The target, outer-membrane lipoprotein LolB from Undibacterium: MNIAQLRHKSRYSRYLSFSLSISLGLLLSACATPPGMPRATESNQAAQPQTRHYREQINLSGRIHVQYQHNDKAQSLPGSFEWSQDHEKLHINLLNPLGQTIASIEQDAHGARLQQANQDMRSAANLDQLLDEALGWPLPVAGLKDWLQGYSRNARQTPSALPTEDNLMLTADGWQLRYVTWIQEAGEIRPKRLDLQRYTPQAGAVSLKIIIDQWNTP

The starting design, a 90-residue minibinder: MSPQKQMYVEVFKLTEAEYDAIPEEDKQAFPTAWMDRPSPGEPPGDGDEDGDNSDAAREFRRIIREEGAFDNNPPFVAAYRRFLRERRRR

Predicted structure:
Amino acid sequence: MNIAQLRHKSRYSRYLSFSLSISLGLLLSACATPPGMPRATESNQAAQPQTRHYREQINLSGRIHVQYQHNDKAQSLPGSFEWSQDHEKLHINLLNPLGQTIASIEQDAHGARLQQANQDMRSAANLDQLLDEALGWPLPVAGLKDWLQGYSRNARQTPSALPTEDNLMLTADGWQLRYVTWIQEAGEIRPKRLDLQRYTPQAGAVSLKIIIDQWNTP
Amino acid sequence: MSPQKQMYVEVFKLTEAEYDAIPEEDKQAFPTAWMDRPSPGEPPGDGDEDGDNSDAAREFRRIIREEGAFDNNPPFVAAYRRFLRERRRR
Repeated sequence: MNIAQLRHKSRYSRYLSFSLSISLGLLLSACATPPGMPRATESNQAAQPQTRHYREQINLSGRIHVQYQHNDKAQSLPGSFEWSQDHEKLHINLLNPLGQTIASIEQDAHGARLQQANQDMRSAANLDQLLDEALGWPLPVAGLKDWLQGYSRNARQTPSALPTEDNLMLTADGWQLRYVTWIQEAGEIRPKRLDLQRYTPQAGAVSLKIIIDQWNTP
Repeated sequence: MSPQKQMYVEVFKLTEAEYDAIPEEDKQAFPTAWMDRPSPGEPPGDGDEDGDNSDAAREFRRIIREEGAFDNNPPFVAAYRRFLRERRRR
């Protein structure tokens, strides 16, 4: 199944963003697929879907660095996030560097709710719009449900696995999304660092840098 | 106060005037060090690779890497203030 190009579990390198572009040999050899080869006979040996599954139940945590414009002044805010997801609900915390929760977000079949420090809870049907207004910068929660796991739905389908390489794509809602680093962990490969960039009239050029530090599947 | 200023005042225990006196490039040291921390279970990175290699800058990055920016962390606050002082001497 694996192409030998996946040499090592080089799990530490803050510079994996340079991504050697070691495309793991998605199997691009035209006639190199003999009968009986593992299911990776096509061009995607190490990154193929059989080694990775979208998890409806998952708990993630990590770091985020947000850059945007507030009243025409650049802002640069490092912090942390916690992401708890199951079949019925999503719960997200955004934390400042001191570990204090600055925003707590819940979404379920009844809608979305946002709690910010020292403010009344707010509810809305459209979470991403609520967050854009409340935070002053867009947090694309709907897309992140797929992108944090290295998936894309591209409009209406079940999640589809993205290639495990340093790649750049434009999302349907206007984000430039780059998977800067992938990591092999517990026999699976997953995103480690994502960079998102988008321009909006209200927040200017927005940069979200996300590092997933913990990846827990029940 | 802008969101960034509020965060620096709270995280580093600065007055507003102290914040306003920080050159913008010196403000970038904190987000950079924050994102450069190793994940749990990873070895520490080479803290000496990224730009400013003064003793104060290395110590600030080390504290973030190993101790974090916890509330009530006097060494963290002191390290940033030392970093700022040493940048201004240059």

The site is mostly strands, with a loop at target residues 96 to 99. The binder's first helix lies along target Gln75 to Pro78 and reaches Pro97 and Leu98. From its third helix, Phe30 and Trp34 meet target Pro78 and Pro97, while Met35 rests against target Arg63 to His65, Lys209 and Ile211. The following binder loop reaches target Lys192 and Asp213. All structures and binding outcomes here are computed, not measured.

The first step puts tyrosine in place of Pro3, a first-helix residue touching target His70. The prediction is essentially unaltered binding, so the parent sequence, meaning the best design so far, stays. The tyrosine leans on target Leu77 instead, perhaps trading one contact for an equivalent one.

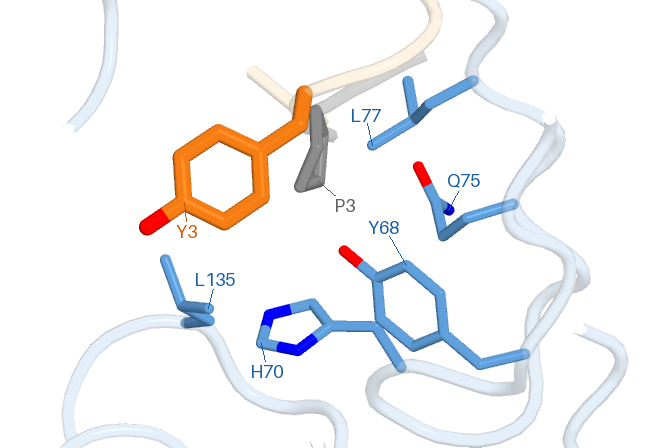
Tyrosine (orange) in place of binder Pro3 (gray), with target residues including His70 and Leu77 in blue. Here and below, any dashes link polar atoms that lie close in one sampled model; the text follows the consensus of the predictions, so the two can differ.

Next comes valine in place of Glu10, which sits in the same helix and only grazes target Leu98 and Gln100. This variant is predicted to bind far less tightly than the parent sequence and is dropped. No reliable complex emerges, and the glutamate's faint contacts do not explain so large a loss.

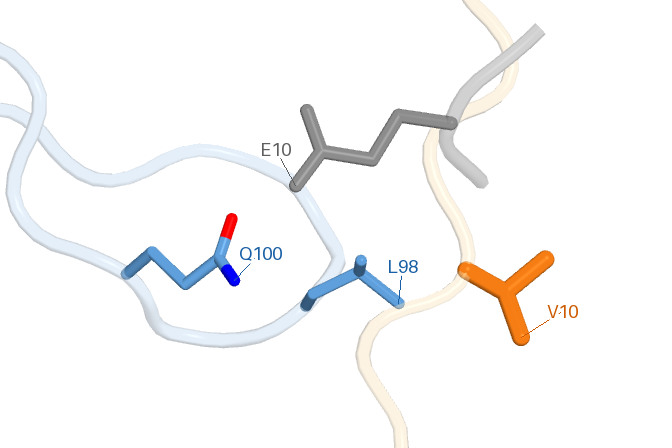
Valine in place of Glu10, overlaid on the parent's pose beside target Leu98 and Gln100.

In the third helix, asparagine goes in place of Asp36, which brushes target Arg14 and Arg63. The mutant is expected to bind more avidly and becomes the parent sequence. Asparagine keeps only a light touch on Arg63. The swap removes a charge while preserving size and polarity, but the contacts do not show why that helps.

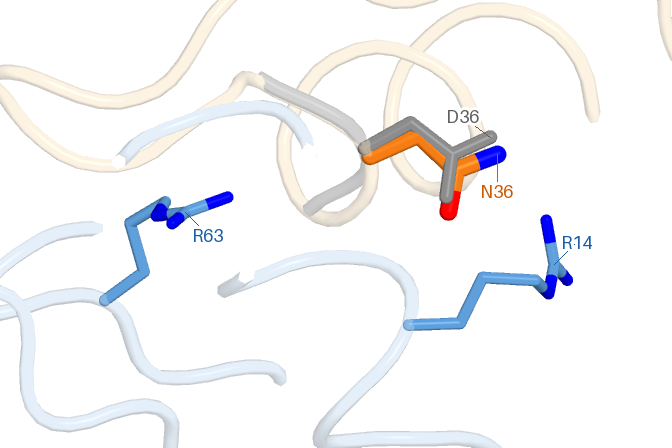
Asparagine in place of Asp36, with target Arg14 and Arg63.

Three swaps then come together: isoleucine in place of Val11, glutamine in place of Phe30 and phenylalanine in place of Asn36. Val11 rests on target Pro97 and Leu98, Phe30 covers target Pro78 and Pro97, and Asn36 skims target Arg63. Predicted affinity is severely compromised, with no dependable binding arrangement, and the set is discarded. Taking an aromatic ring off two prolines could be costly, though this step isolates no single swap.

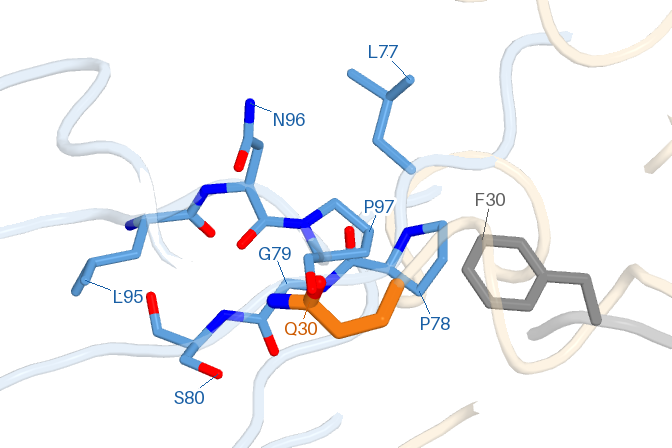
Glutamine in place of Phe30, overlaid on the parent's pose near target Pro78 and Pro97.

Leucine in place of Phe70 changes a loop residue in faint contact with target Leu98. Modelled binding is about the same, and the parent sequence stands. Leucine grazes target Pro97 and Leu98, while binder Asp71 settles against Leu98 and binder Ala69 leaves Pro97. The ring at this peripheral position seems dispensable.

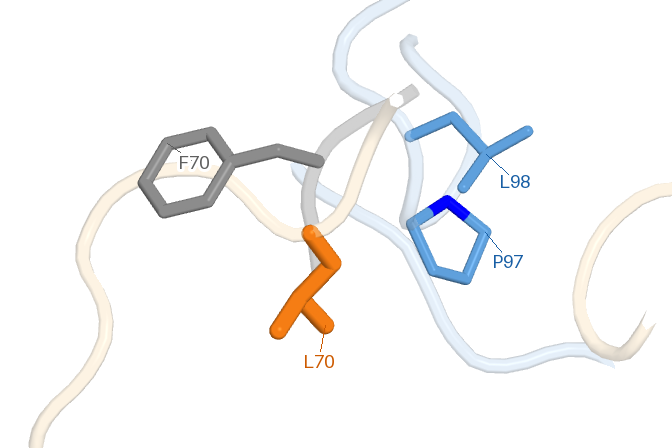
Leucine in place of Phe70, with target Pro97 and Leu98.

Back in the first helix, isoleucine goes in place of Gln4, which lies against target Gln75, makes a backbone hydrogen bond to it and also bonds to the backbone of target Ser76. The variant is predicted to bind less tightly and is set aside. Isoleucine touches target Gln75 to Leu77 but makes neither bond, and binder Pro3 and Met7 lose packing. A new hydrogen bond from binder Gln28 to Ser76 apparently cannot compensate.

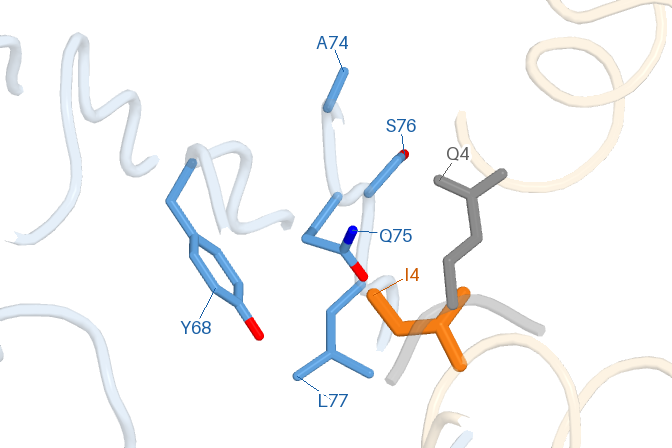
Isoleucine in place of Gln4, with target Gln75, Ser76 and Leu77.

Glutamate in place of Asp71 lengthens a loop side chain that just reaches target Leu98 and Gln100. The mutant is expected to bind less avidly, so aspartate stays. Glutamate actually gains a hydrogen bond to Gln100, which leaves the loss unexplained by the contacts.

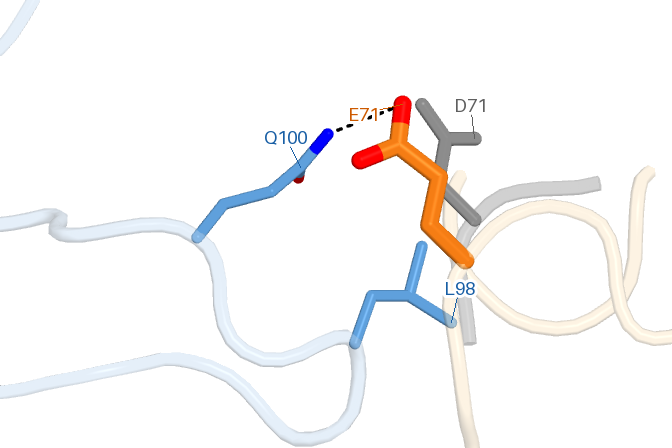
Glutamate in place of Asp71, with target Leu98 and Gln100.

The next step tries phenylalanine in place of Val11, against target Pro97 and Leu98. Computed affinity is roughly unaltered, and valine is retained. The ring adds target Asn96 to those contacts, but binder Met7 comes off Pro97 and binder Arg37 loses packing with target Arg63. The gains and losses may cancel.

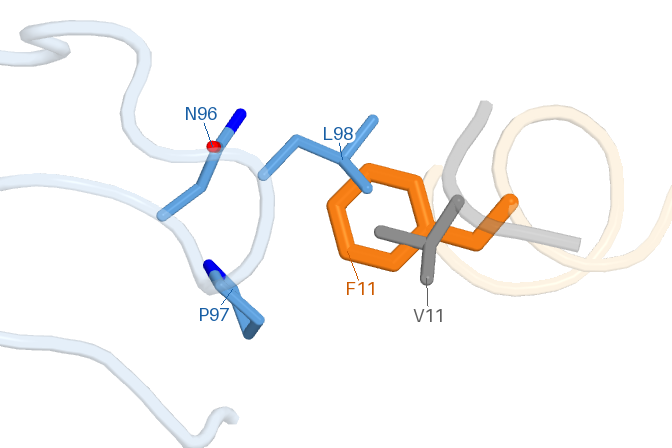
Phenylalanine in place of Val11, with target Asn96, Pro97 and Leu98.

Threonine then goes in place of Pro3, which in the current parent sequence contacts both His70 and Leu77 of the target. The prediction is impaired binding, so proline remains. Threonine only skims target Gln75 and Leu77. Since tyrosine is tolerated, this position may need enough nonpolar surface to rest firmly on the target.

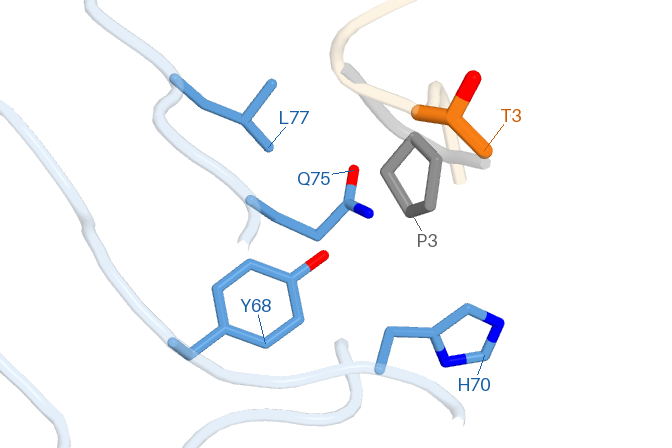
Threonine in place of Pro3, with target His70, Gln75 and Leu77.

Phenylalanine in place of Glu10 alters a residue at the fringe of target Asn96, Leu98 and Gln100. This variant is predicted to bind much less tightly, yields no credible complex and is dropped. With valine faring similarly, the position appears to resist hydrophobic replacements, possibly because glutamate supports the binder's own fold.

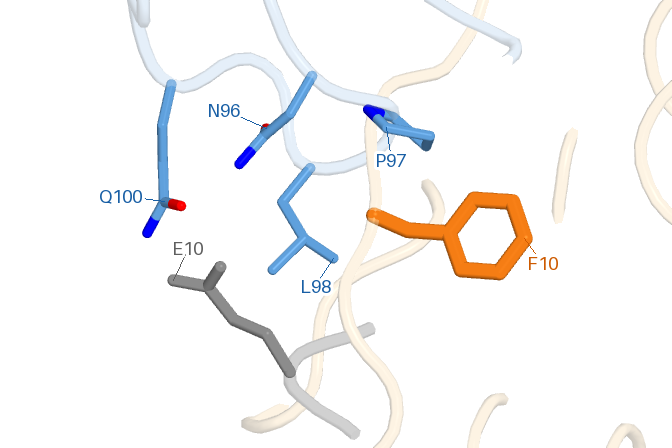
Phenylalanine in place of Glu10, overlaid on the parent's pose near target Asn96, Leu98 and Gln100.

Another step combines serine in place of Trp34, leucine in place of Met35 and aspartate in place of Pro38. Trp34 nestles among target Arg63, Pro78, Gly79 and Pro97 and hydrogen-bonds to the Gly79 backbone. Met35 spans target Arg63 to His65, Lys209 and Ile211, while the loop residue Pro38 brushes Arg63. The mutant is expected to bind far less avidly and is discarded. It cannot be placed on the target with confidence. Serine could not replace the indole's broad packing surface, a plausible cause, but the other swaps may contribute.

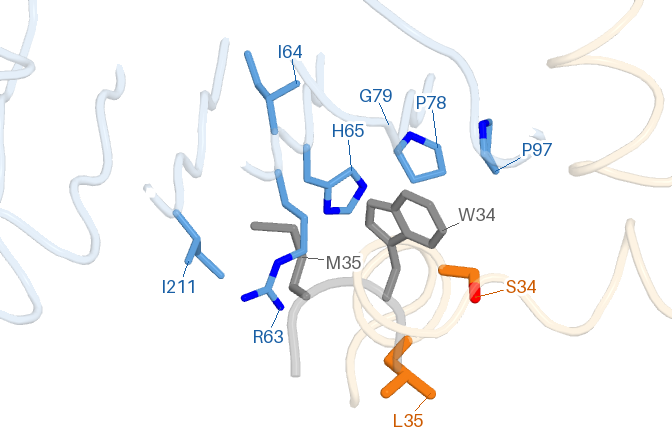
Serine in place of Trp34 and leucine in place of Met35, with target Arg63, His65, Gly79 and Pro97.

Tyrosine in place of Val11 revisits the contact with target Pro97 and Leu98. Predicted affinity is about unchanged, and the parent sequence stays. Tyrosine keeps both contacts and hydrogen-bonds to target Asn96, but binder Met7 again loses Pro97. Either aromatic ring seems to fit here at some cost to its neighbour.

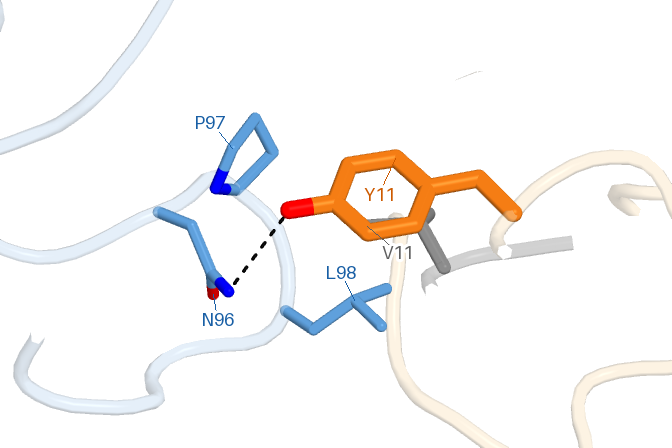
Tyrosine in place of Val11, with target Asn96, Pro97 and Leu98.

Next is isoleucine in place of Asn36, which hardly reaches target Arg63. Modelled binding is greatly impaired, so asparagine is kept. There is no trustworthy complex to inspect. The position may prefer a small polar side chain, which would also fit the earlier triple swap that put phenylalanine here.

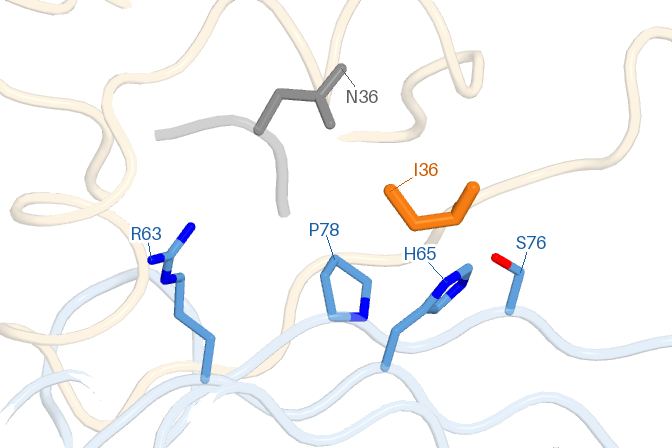
Isoleucine in place of Asn36, overlaid on the parent's pose near target Arg63 and His65.

Alanine in place of Pro31 changes a third-helix residue lying on target His65 and Pro78. The variant is predicted to bind more tightly and becomes the parent sequence. Alanine keeps both contacts while the binder shifts: its Gln4 now packs against target Ser76, its Val11 reaches target Asn96, and its Asn73 takes over from Ala69 at target Pro97. Binder Arg37 also eases away from the like charge of target Arg63. Removing a rigid proline may let the helix seat more comfortably.

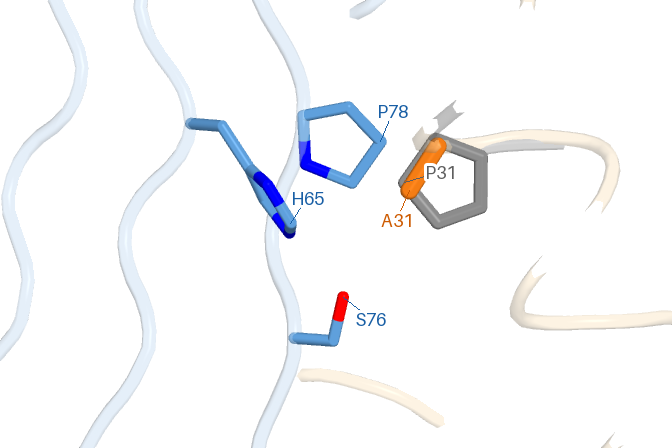
Alanine in place of Pro31, with target His65, Ser76 and Pro78.

The following step brings threonine in place of Ser2, glycine in place of Glu49 and leucine in place of Pro74. Ser2, near the binder's N terminus, grazes target His70 and Gln75, the loop residue Glu49 grazes target His8, and Pro74 in the fifth helix has no consistent target contact. This mutant is expected to bind more avidly, and all three swaps carry forward. Thr2 presses on His70 and Gln75 and hydrogen-bonds to the latter, whereas Gly49 and Leu74 touch the target only lightly. Binder Asp48 gains a salt bridge to target Lys192 and a backbone hydrogen bond to target Arg193. Glycine may free the loop to reach that basic patch, but credit cannot be assigned to one swap.

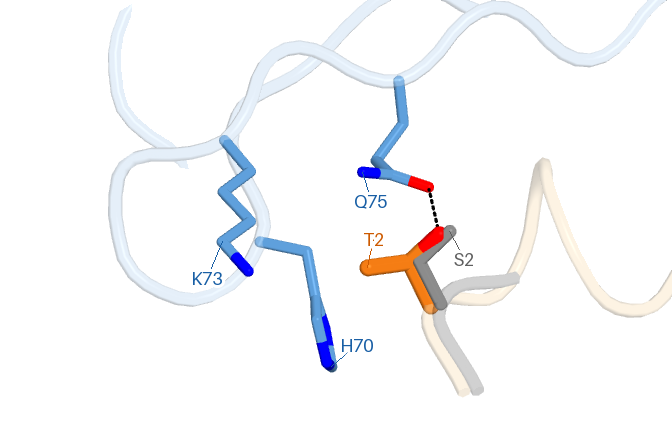
Threonine in place of Ser2, with target His70, Lys73 and Gln75.

Within that long loop come aspartate in place of Arg37, serine in place of Asp46 and serine in place of Asp48. Arg37 makes a backbone hydrogen bond to target Arg63, Asp46 has no lasting target contact, and Asp48 engages target Lys192, Arg193 and Ile211. Computed affinity is compromised, and none is kept. The backbone bonds survive, but the salt bridge from position 48 disappears and binder Asn73 lets go of target Pro97. The lost charge pair is a reasonable suspect, though it is not tested alone.

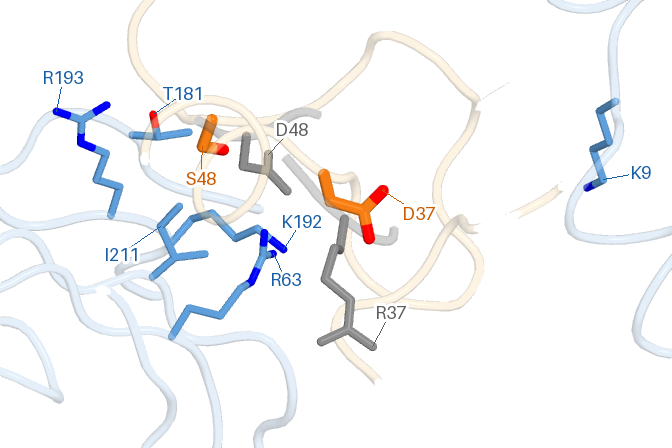
Serine in place of Asp48 and aspartate in place of Arg37, with target Arg63, Lys192 and Arg193.

Arginine in place of Gln4 returns to the residue bonded to target Gln75 and Ser76. The prediction is little change in binding, so glutamine stays. Arginine touches both residues and keeps the backbone bond to Gln75, although the Ser76 bond goes, as does binder Thr2's bond to Gln75. Set beside isoleucine, this suggests that the backbone bond to Gln75 is the one to preserve.

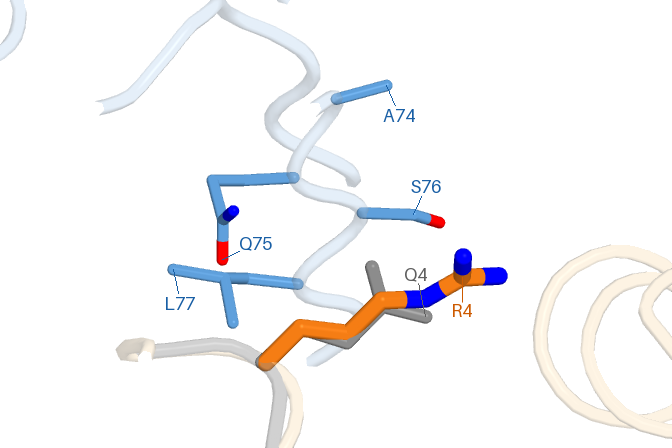
Arginine in place of Gln4, with target Gln75 and Ser76.

Tyrosine in place of Ser39 enlarges a loop residue that hydrogen-bonds to target Lys192 and Asp213. The variant is predicted to bind less tightly and is dropped. Tyrosine makes neither bond and merely brushes target Arg63. Binder Pro40 also leaves target Asp213 and Gln214, and binder Trp34 loses its backbone bond to Arg63. The ring is probably too large for this polar spot.

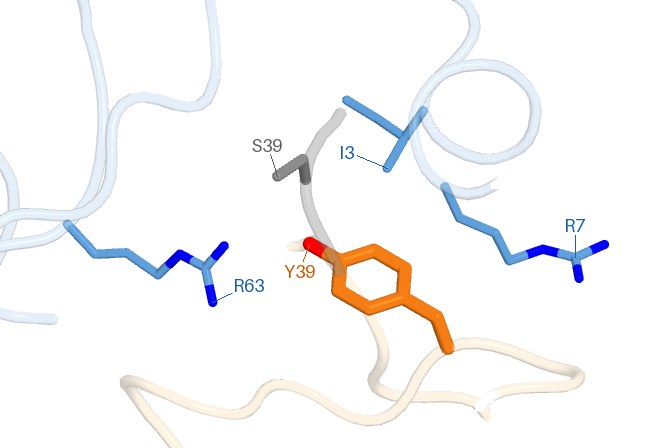
Tyrosine in place of Ser39, with the parent overlaid on the variant's pose beside target Ile3, Arg7 and Arg63.

The best design overall carries asparagine in place of Asp36, alanine in place of Pro31, threonine in place of Ser2, glycine in place of Glu49 and leucine in place of Pro74. It is predicted to bind far better than the starting design, with a confidently modelled interface.

Its sequence: MTPQKQMYVEVFKLTEAEYDAIPEEDKQAFATAWMNRPSPGEPPGDGDGDGDNSDAAREFRRIIREEGAFDNNLPFVAAYRRFLRERRRR

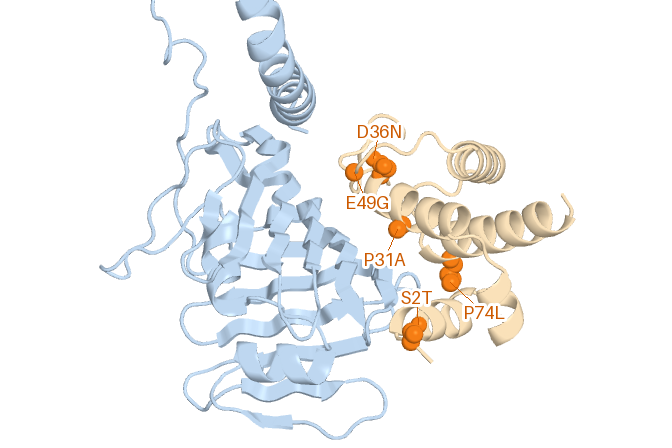
The final complex, with the target pale blue, the binder pale orange and side chains that differ from the start as orange spheres.

For this target, the predictions favor a nonpolar centre, with binder Met7, Val11, Phe30 and Trp34 covering the patch around target Pro78 and Pro97, and binder Met35 lying across the neighbouring strands. They prefer alanine to proline at binder position 31 and neutral, polar asparagine at 36, while aromatic bulk at 11 adds no clear benefit. At the edges they favor polar anchors: binder Thr2 and Gln4 on target Gln75, a small hydrogen-bonding residue at binder position 39, and the binder's acidic Glu42, Asp48 and Asp50 facing target Lys192, Arg193 and Lys209. In the binder, they argue against hydrophobic swaps at 4, 10 and 36, threonine at 3, a large ring at 39 and a longer acid at 71, even where the existing residue hardly meets the target.